# Antibody Fv variants against a DUF2470 domain-containing protein

Target, a DUF2470 domain-containing protein from Actinomycetota (possibly a single domain of it): MSTPFTPEVVNAIKRHMNDDHSDDALLICKGLGGQPEATGATTTGVDAEAIEFAAVVGGRDVAVRVPWSTTLTERAQVRREVVRLYQEACAALGVPARGEH

Starting Fv, numbered sequentially along the heavy (H:) and light (L:) chains: VH: EVQLVQSGAEVKKPGESLKISCKGSGYTFTRHRFGWVRQMPGKGLEWMGDIRPYDSLTTYSEKFKVQVTISADKSISTAYLQWSSLKASDTAMYYCARRDYSLLSDLLYAFDYWGQGTLVTVSS VL: DIVMTQTPLSLSVTPGQPASISCRSSQSLVDDFFGTGLHWYLQKPGQSPQLLIYKVSNRFSGVPDRFSGSGSGTDFTLKISRVEAEDVGVYYCSQKTDAPYTFGQGTKVEIK

Structure prediction before any mutation:
Amino acid sequence: MSTPFTPEVVNAIKRHMNDDHSDDALLICKGLGGQPEATGATTTGVDAEAIEFAAVVGGRDVAVRVPWSTTLTERAQVRREVVRLYQEACAALGVPARGEH
Amino acid sequence: EVQLVQSGAEVKKPGESLKISCKGSGYTFTRHRFGWVRQMPGKGLEWMGDIRPYDSLTTYSEKFKVQVTISADKSISTAYLQWSSLKASDTAMYYCARRDYSLLSDLLYAFDYWGQGTLVTVSS
Amino acid sequence: DIVMTQTPLSLSVTPGQPASISCRSSQSLVDDFFGTGLHWYLQKPGQSPQLLIYKVSNRFSGVPDRFSGSGSGTDFTLKISRVEAEDVGVYYCSQKTDAPYTFGQGTKVEIK
């Protein structure tokens, strides 16, 4: 039984996002996830419809779910959609994308 | 072009301190992590740790965690590897190498560019 | 720690002939966000290592197409379809799935 979002794939995506991109996840939560006061973010899930975060707001975790632009059928689409969400969040917040100086 | 230029060879005695450097140019320094890799004479490559210069987030190999300090000064695009007290067993070639961590890059985790190496000789 | 085991440790090749290097990991290299973090480096005599193949099978910029990588899970292979004099050196596989990031012992490739 094979799907693009097996537990192994989901855990790998979570690990990548949390190891190197927690600051980017925070911007997504602030700009697109309705949590402008968030001070931290952890990626908690990924499925064909959305990416999920735990945003730290006022010292508590707030669940945030940000939908993809389409239903995803391949894991390669996840990176492209995360990049899109990140860029949109930066635009919504009026900040430059991190790593583009 | 992307260049990583390391400080020159060092000849030291046991017990002395040392700080070697790796200066990056030709790219945005804060977009990459810097790793340090040891190669003992006639031996293979060992990852020692790396640093994210943007906020100085540092990850160490457990083997090297208490033996060295990794740091960076992003204002001069430079990463450092430092010993407080050298041992003869620290005699080796030390390479710096960069890896990307940007969401906008496809080169996940690979060390794409390497410095020329710094030979450290500790003897007496 | 994930142990990376290369075979052979030394390889002597007639120019123009193929070469094949095996890399085995002590546990499965679970895919990262965009693939398996299994990379190949070449250290030519007297030089720094250089990236050759990243994520199992992707050639880095400037790497000739006679180099190819393959494999999955725990078993990976680097192939050189026609060995040239400039290919001499020590080849290392590496993993970056779990810290500490580890390298194979190296495979020395020589021309005979």

All structures and binding outcomes here are computed predictions, with no measurements behind them.

1. Replacing H:Tyr109 with Arg is predicted to improve binding. The starting Fv has no reliable placement on the target, whereas this variant docks with the new CDR-H3 arginine forming salt bridges to Asp19 and Asp20 (target residues carry no prefix). A positive charge facing this acidic pair probably anchors the loop. The variant becomes the working design.

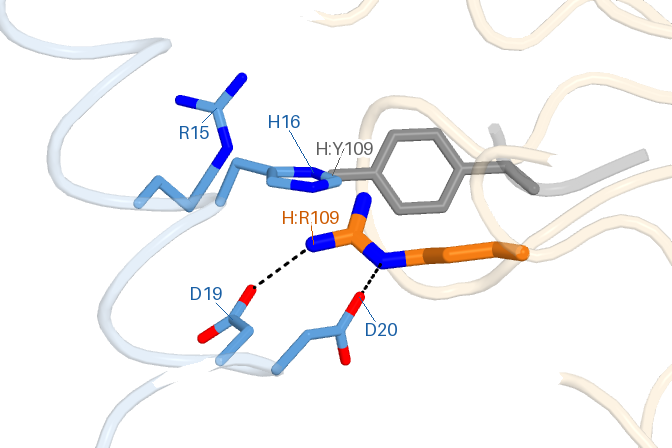
H:Tyr109 to Arg, with the old side chain in gray, the new one in orange, and target Arg15, His16, Asp19 and Asp20 in blue. Each close-up shows one of several predicted models, with close polar atoms joined by dashes; only those that persist from model to model count as bonds in the text.

2. With L:Phe33 to Glu and L:Gly37 to Leu, the variant underperforms the working design by a wide margin in silico. In CDR-L1, L:Phe33 lies against Ile13, Met17, Val78 and Arg79, a largely nonpolar patch, while L:Gly37 makes no lasting contact. The variant has no dependable bound structure, and the effects of the two replacements cannot be separated.

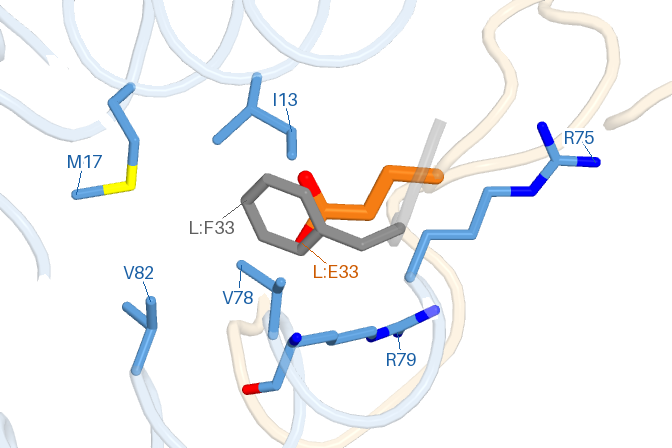
L:Phe33 to Glu beside target Ile13, Met17, Val78 and Arg79.

3. H:Leu104 to Arg is predicted to impair binding. This CDR-H3 leucine rests on Val83, Gln87 and Gly99, and with arginine the docking becomes uncertain. A long, charged side chain is probably a poor substitute for a compact hydrophobic one next to Val83, so the leucine stays.

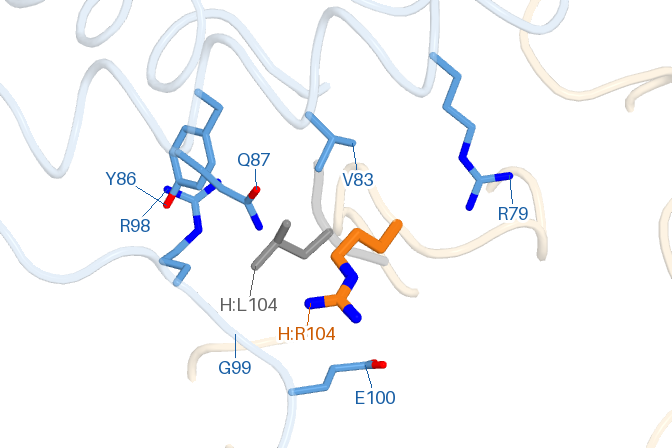
H:Leu104 to Arg with target Val83, Tyr86, Gln87 and Gly99.

4. Together, H:Leu103 to Phe, H:Leu104 to Tyr and H:Asp106 to Asn are predicted to diminish binding. In the working design, H:Leu103 nestles among His21, Asp24, Val82 and Tyr86 and hydrogen-bonds to Arg79 through its backbone. H:Leu104 covers Val83, and H:Asp106 only grazes Arg79. The aromatic rings may be too bulky for this stretch of CDR-H3, but the variant yields no trustworthy complex to confirm that.

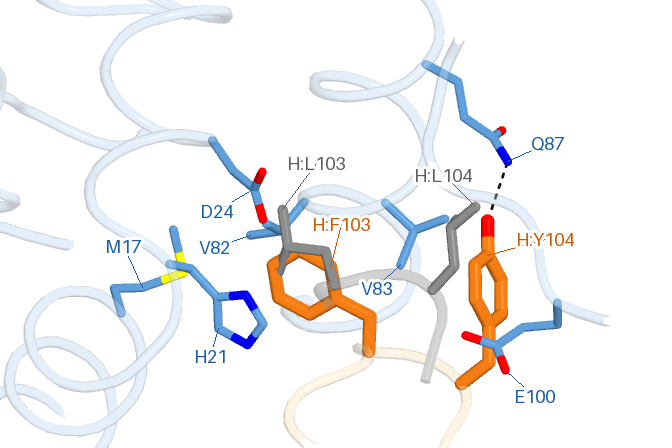
H:Leu103 to Phe and H:Leu104 to Tyr among target His21, Asp24, Val82, Val83 and Gln87.

5. L:Phe34 to Tyr leaves predicted binding about level. The CDR-L1 phenylalanine lies against His16 and Arg79, whereas tyrosine contacts His16 and His21 and hydrogen-bonds to the latter. Elsewhere, H:Arg52 gains a hydrogen bond to Ser22 and L:Asp31 to His16, but H:Arg109 loses its salt bridge to Asp19. Gains and losses may cancel, and the working design keeps phenylalanine.

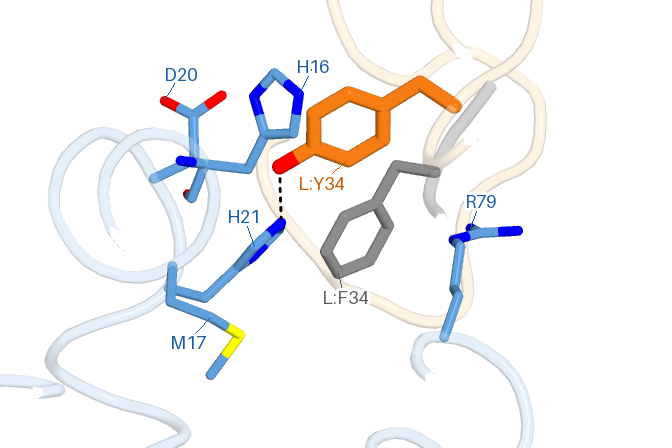
L:Phe34 to Tyr near target His16, His21 and Arg79.

6. Pairing H:Ala110 to Val with L:Phe33 to Glu is predicted to impair binding severely. H:Ala110, in CDR-H3, has no persistent contact with the target, so the only direct contacts at stake are those of the L:Phe33 ring with the patch around Ile13 and Val78. No reliable complex emerges, leaving the share of each replacement unknown, and neither is kept.

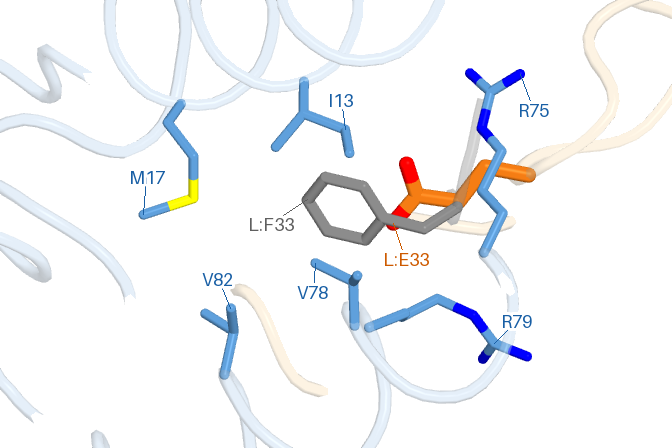
L:Phe33 to Glu with target Ile13, Met17, Arg75, Val78 and Arg79.

7. On its own, L:Phe33 to Asp underperforms in silico. The ring that covers Ile13, Met17, Val78 and Arg79 is gone, and the Fv no longer finds a well-defined position. Aspartate probably offers too little nonpolar surface, with its charge held close to the backbone. The working design is unchanged.

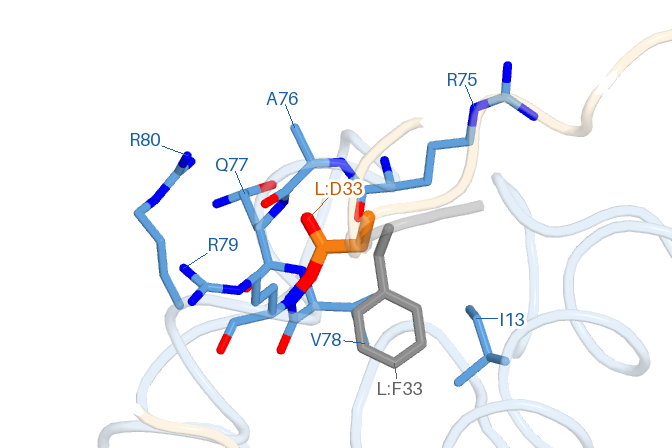
L:Phe33 to Asp beside target Ile13, Arg75, Val78 and Arg79.

8. The combination of H:Phe34 to Ile and H:Arg109 to Tyr is predicted to diminish binding. H:Phe34, in CDR-H1, makes no regular target contact, while restoring tyrosine removes the charge that pairs with Asp19 and Asp20. Docking is uncertain again, as in the starting Fv. Given variant 1, the missing arginine is the likely cause, and both replacements are dropped.

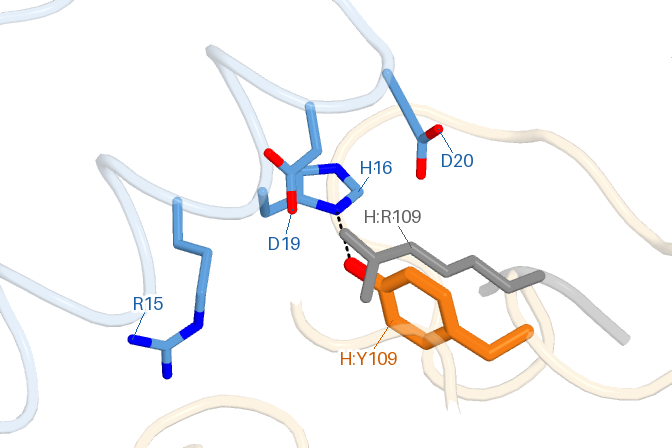
H:Arg109 to Tyr facing target Arg15, His16, Asp19 and Asp20.

9. A variant carrying H:Arg31 to Asp, H:Leu108 to Asp and L:Phe33 to Glu outperforms the working design in silico. In CDR-H1, H:Arg31 only brushes Arg98 and Gly99, whereas aspartate hydrogen-bonds to His101. In CDR-H3, H:Leu108 leans on His16, and its replacement hydrogen-bonds to His16 and His21, despite lying near the like-charged Asp20. L:Glu33 retains contact with Ile13 and Val78, forms a salt bridge to Arg75 and hydrogen-bonds to the backbone of Ala76. Since the same glutamate appears in variants 2 and 6, its value seems to depend on the accompanying residues. All three replacements carry forward, with none individually credited.

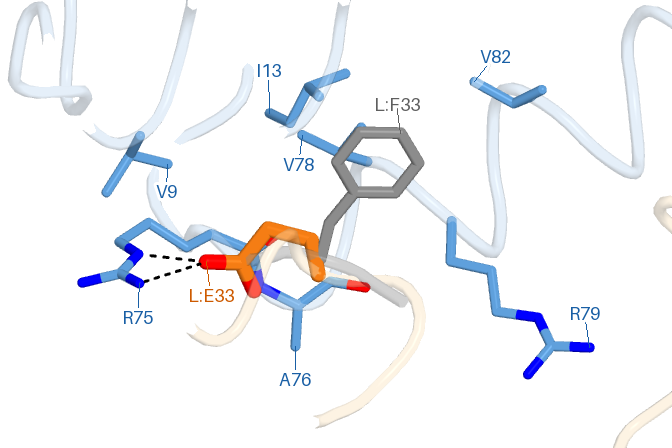
L:Phe33 to Glu among target Ile13, Arg75, Ala76 and Val78.

10. H:Arg33 to Lys with L:Asp98 to Gln is predicted to boost binding. The CDR-H1 arginine scarcely reaches Asp19 and Asp20, but lysine forms a salt bridge to Asp20 and a hydrogen bond to the Asp19 backbone. The charge is the same, which suggests a better geometric fit. In CDR-L3, glutamine settles against Arg15, which the aspartate only skims. Either change could account for the gain, and both join the working design.

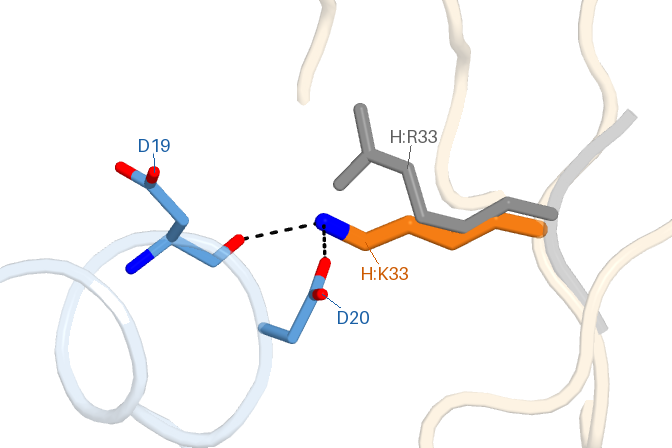
H:Arg33 to Lys next to target Asp19 and Asp20.

11. With H:Asp100 to Asn, H:Ala110 to Val and L:Tyr101 to Phe, predicted binding is essentially unchanged. H:Asn100 picks up a faint contact with Glu100, L:Phe101 loses the tyrosine's faint contact with Asp19, and H:Val110 engages the target no more than alanine does. H:Arg109 gains a hydrogen bond to His16, but the replaced CDR-H3 and CDR-L3 residues appear peripheral. The variant is set aside.

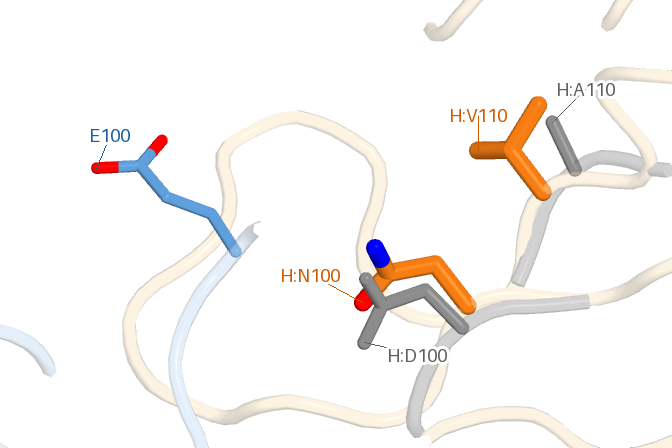
H:Asp100 to Asn and H:Ala110 to Val, shown with target Glu100.

12. H:Ser102 to Tyr is predicted to diminish binding sharply. The CDR-H3 serine sits against Arg98 and hydrogen-bonds to its backbone. Tyrosine touches Arg98 and Gly99 but lacks that bond, while H:Tyr101 loses contact with Arg98 and H:Leu104 with Tyr86. The large ring probably shifts its neighbors in the loop, and serine is retained.

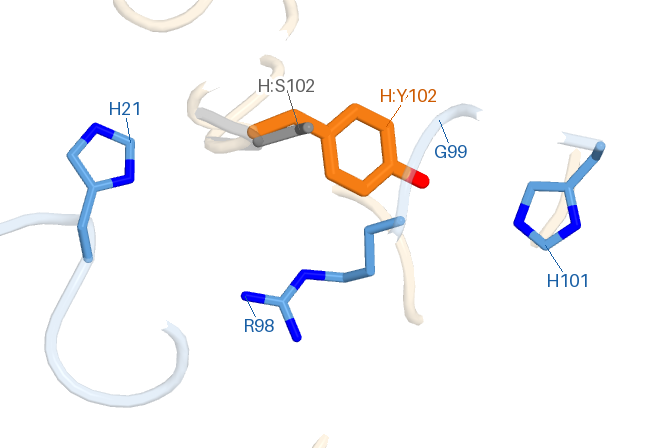
H:Ser102 to Tyr near target His21, Arg98, Gly99 and His101.

13. Replacing L:Asp31 with Pro is predicted to improve binding. The aspartate hydrogen-bonds to Arg75 through its backbone, whereas proline lays its ring against that residue. L:Val30 now reaches Val9, L:Asp32 meets Ile13, and H:Leu104 trades Tyr86 for Val83. The gain comes even though L:Glu33 gives up its salt bridge to Arg75. Proline may hold CDR-L1 in a shape that suits the nonpolar face of the target helix, and it enters the working design.

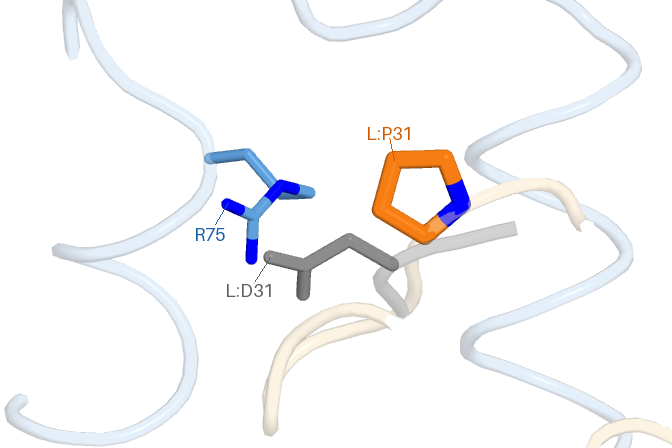
L:Asp31 to Pro beside target Arg75.

14. The variant with H:Arg52 to Lys, H:Ala110 to Val and L:Gly37 to Leu outperforms the working design in silico. In CDR-H2, lysine preserves the arginine's salt bridge to Asp23. H:Val110 has no lasting target contact, and L:Leu37 only just reaches His16. These local contacts do not explain the gain, which may be indirect: H:Leu104 regains Tyr86 and adds a backbone hydrogen bond to Arg79. All three replacements are kept.

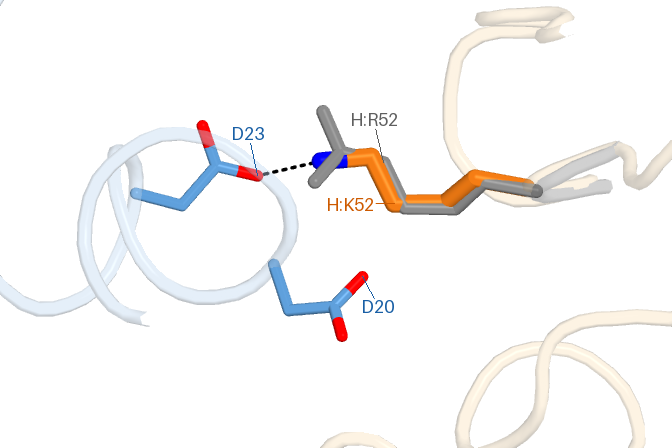
H:Arg52 to Lys with target Asp20 and Asp23.

15. Combining H:Lys52 to His, L:Val30 to His and L:Pro31 to Arg is predicted to impair binding greatly. H:His52, probably mostly neutral, loses the salt bridge to Asp23. L:His30 hydrogen-bonds to Glu8 in place of valine's close fit against Glu8, Val9 and Ala12, and L:Arg31 exchanges proline's packing on Arg75 for a backbone hydrogen bond. L:Asp32 also loses Ala12 and Ile13, and H:Leu104 its bond to Arg79. Lost charge pairing and looser packing may both contribute, and the variant is discarded.

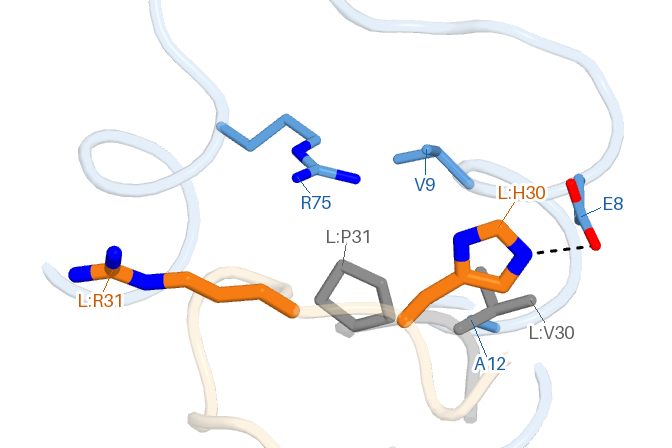
L:Val30 to His and L:Pro31 to Arg near target Glu8, Val9, Ala12 and Arg75.

The best design overall is variant 14, which far outperforms the starting Fv in silico and has a confidently modelled interface. Its heavy chain carries H:Arg31 to Asp, H:Arg33 to Lys, H:Arg52 to Lys, H:Leu108 to Asp, H:Tyr109 to Arg and H:Ala110 to Val. Its light chain carries L:Asp31 to Pro, L:Phe33 to Glu, L:Gly37 to Leu and L:Asp98 to Gln.

Final Fv: VH: EVQLVQSGAEVKKPGESLKISCKGSGYTFTDHKFGWVRQMPGKGLEWMGDIKPYDSLTTYSEKFKVQVTISADKSISTAYLQWSSLKASDTAMYYCARRDYSLLSDLDRVFDYWGQGTLVTVSS VL: DIVMTQTPLSLSVTPGQPASISCRSSQSLVPDEFGTLLHWYLQKPGQSPQLLIYKVSNRFSGVPDRFSGSGSGTDFTLKISRVEAEDVGVYYCSQKTQAPYTFGQGTKVEIK

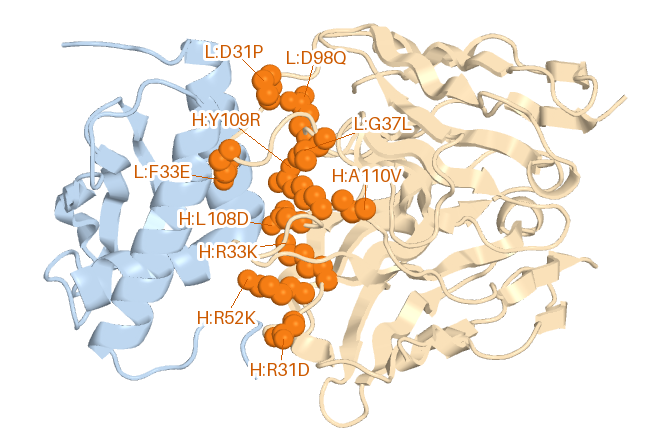
The whole final complex, with the target in pale blue, the Fv in pale orange and the side chains that differ from the start as orange spheres.

Against this target, the predictions favor positive side chains facing Asp19, Asp20 and Asp23. H:Arg109 has the most direct support, joined by H:Lys33 and H:Arg99 at Asp20 and by H:Lys52 at Asp23. In CDR-H3 they favor leucines at H:103 and H:104 against Val82, Val83 and Tyr86, with H:Tyr101 and a small H:Ser102 beside Arg98. The backbone of this loop and H:Asp106 hold Arg79, while H:Asp108 hydrogen-bonds to His16 and His21.

On the light chain, the predictions favor a closely fitted CDR-L1, with L:Val30 against Val9 and Ala12, L:Pro31 against Arg75, and phenylalanine or tyrosine at L:34 beside His16. In CDR-L3, L:Gln98 engages Arg15. Position L:33 appears to need a side chain long enough to cover Ile13 and Val78, with glutamate favored only in designs that also carry H:Asp31 and H:Asp108. The predictions argue against aspartate at L:33, tyrosine at H:102 or H:109, and arginine at H:104. Less certainly, because these occur only in combination, they also disfavor aromatic rings at H:103 and H:104, histidine at H:52, and large polar side chains at L:30 and L:31.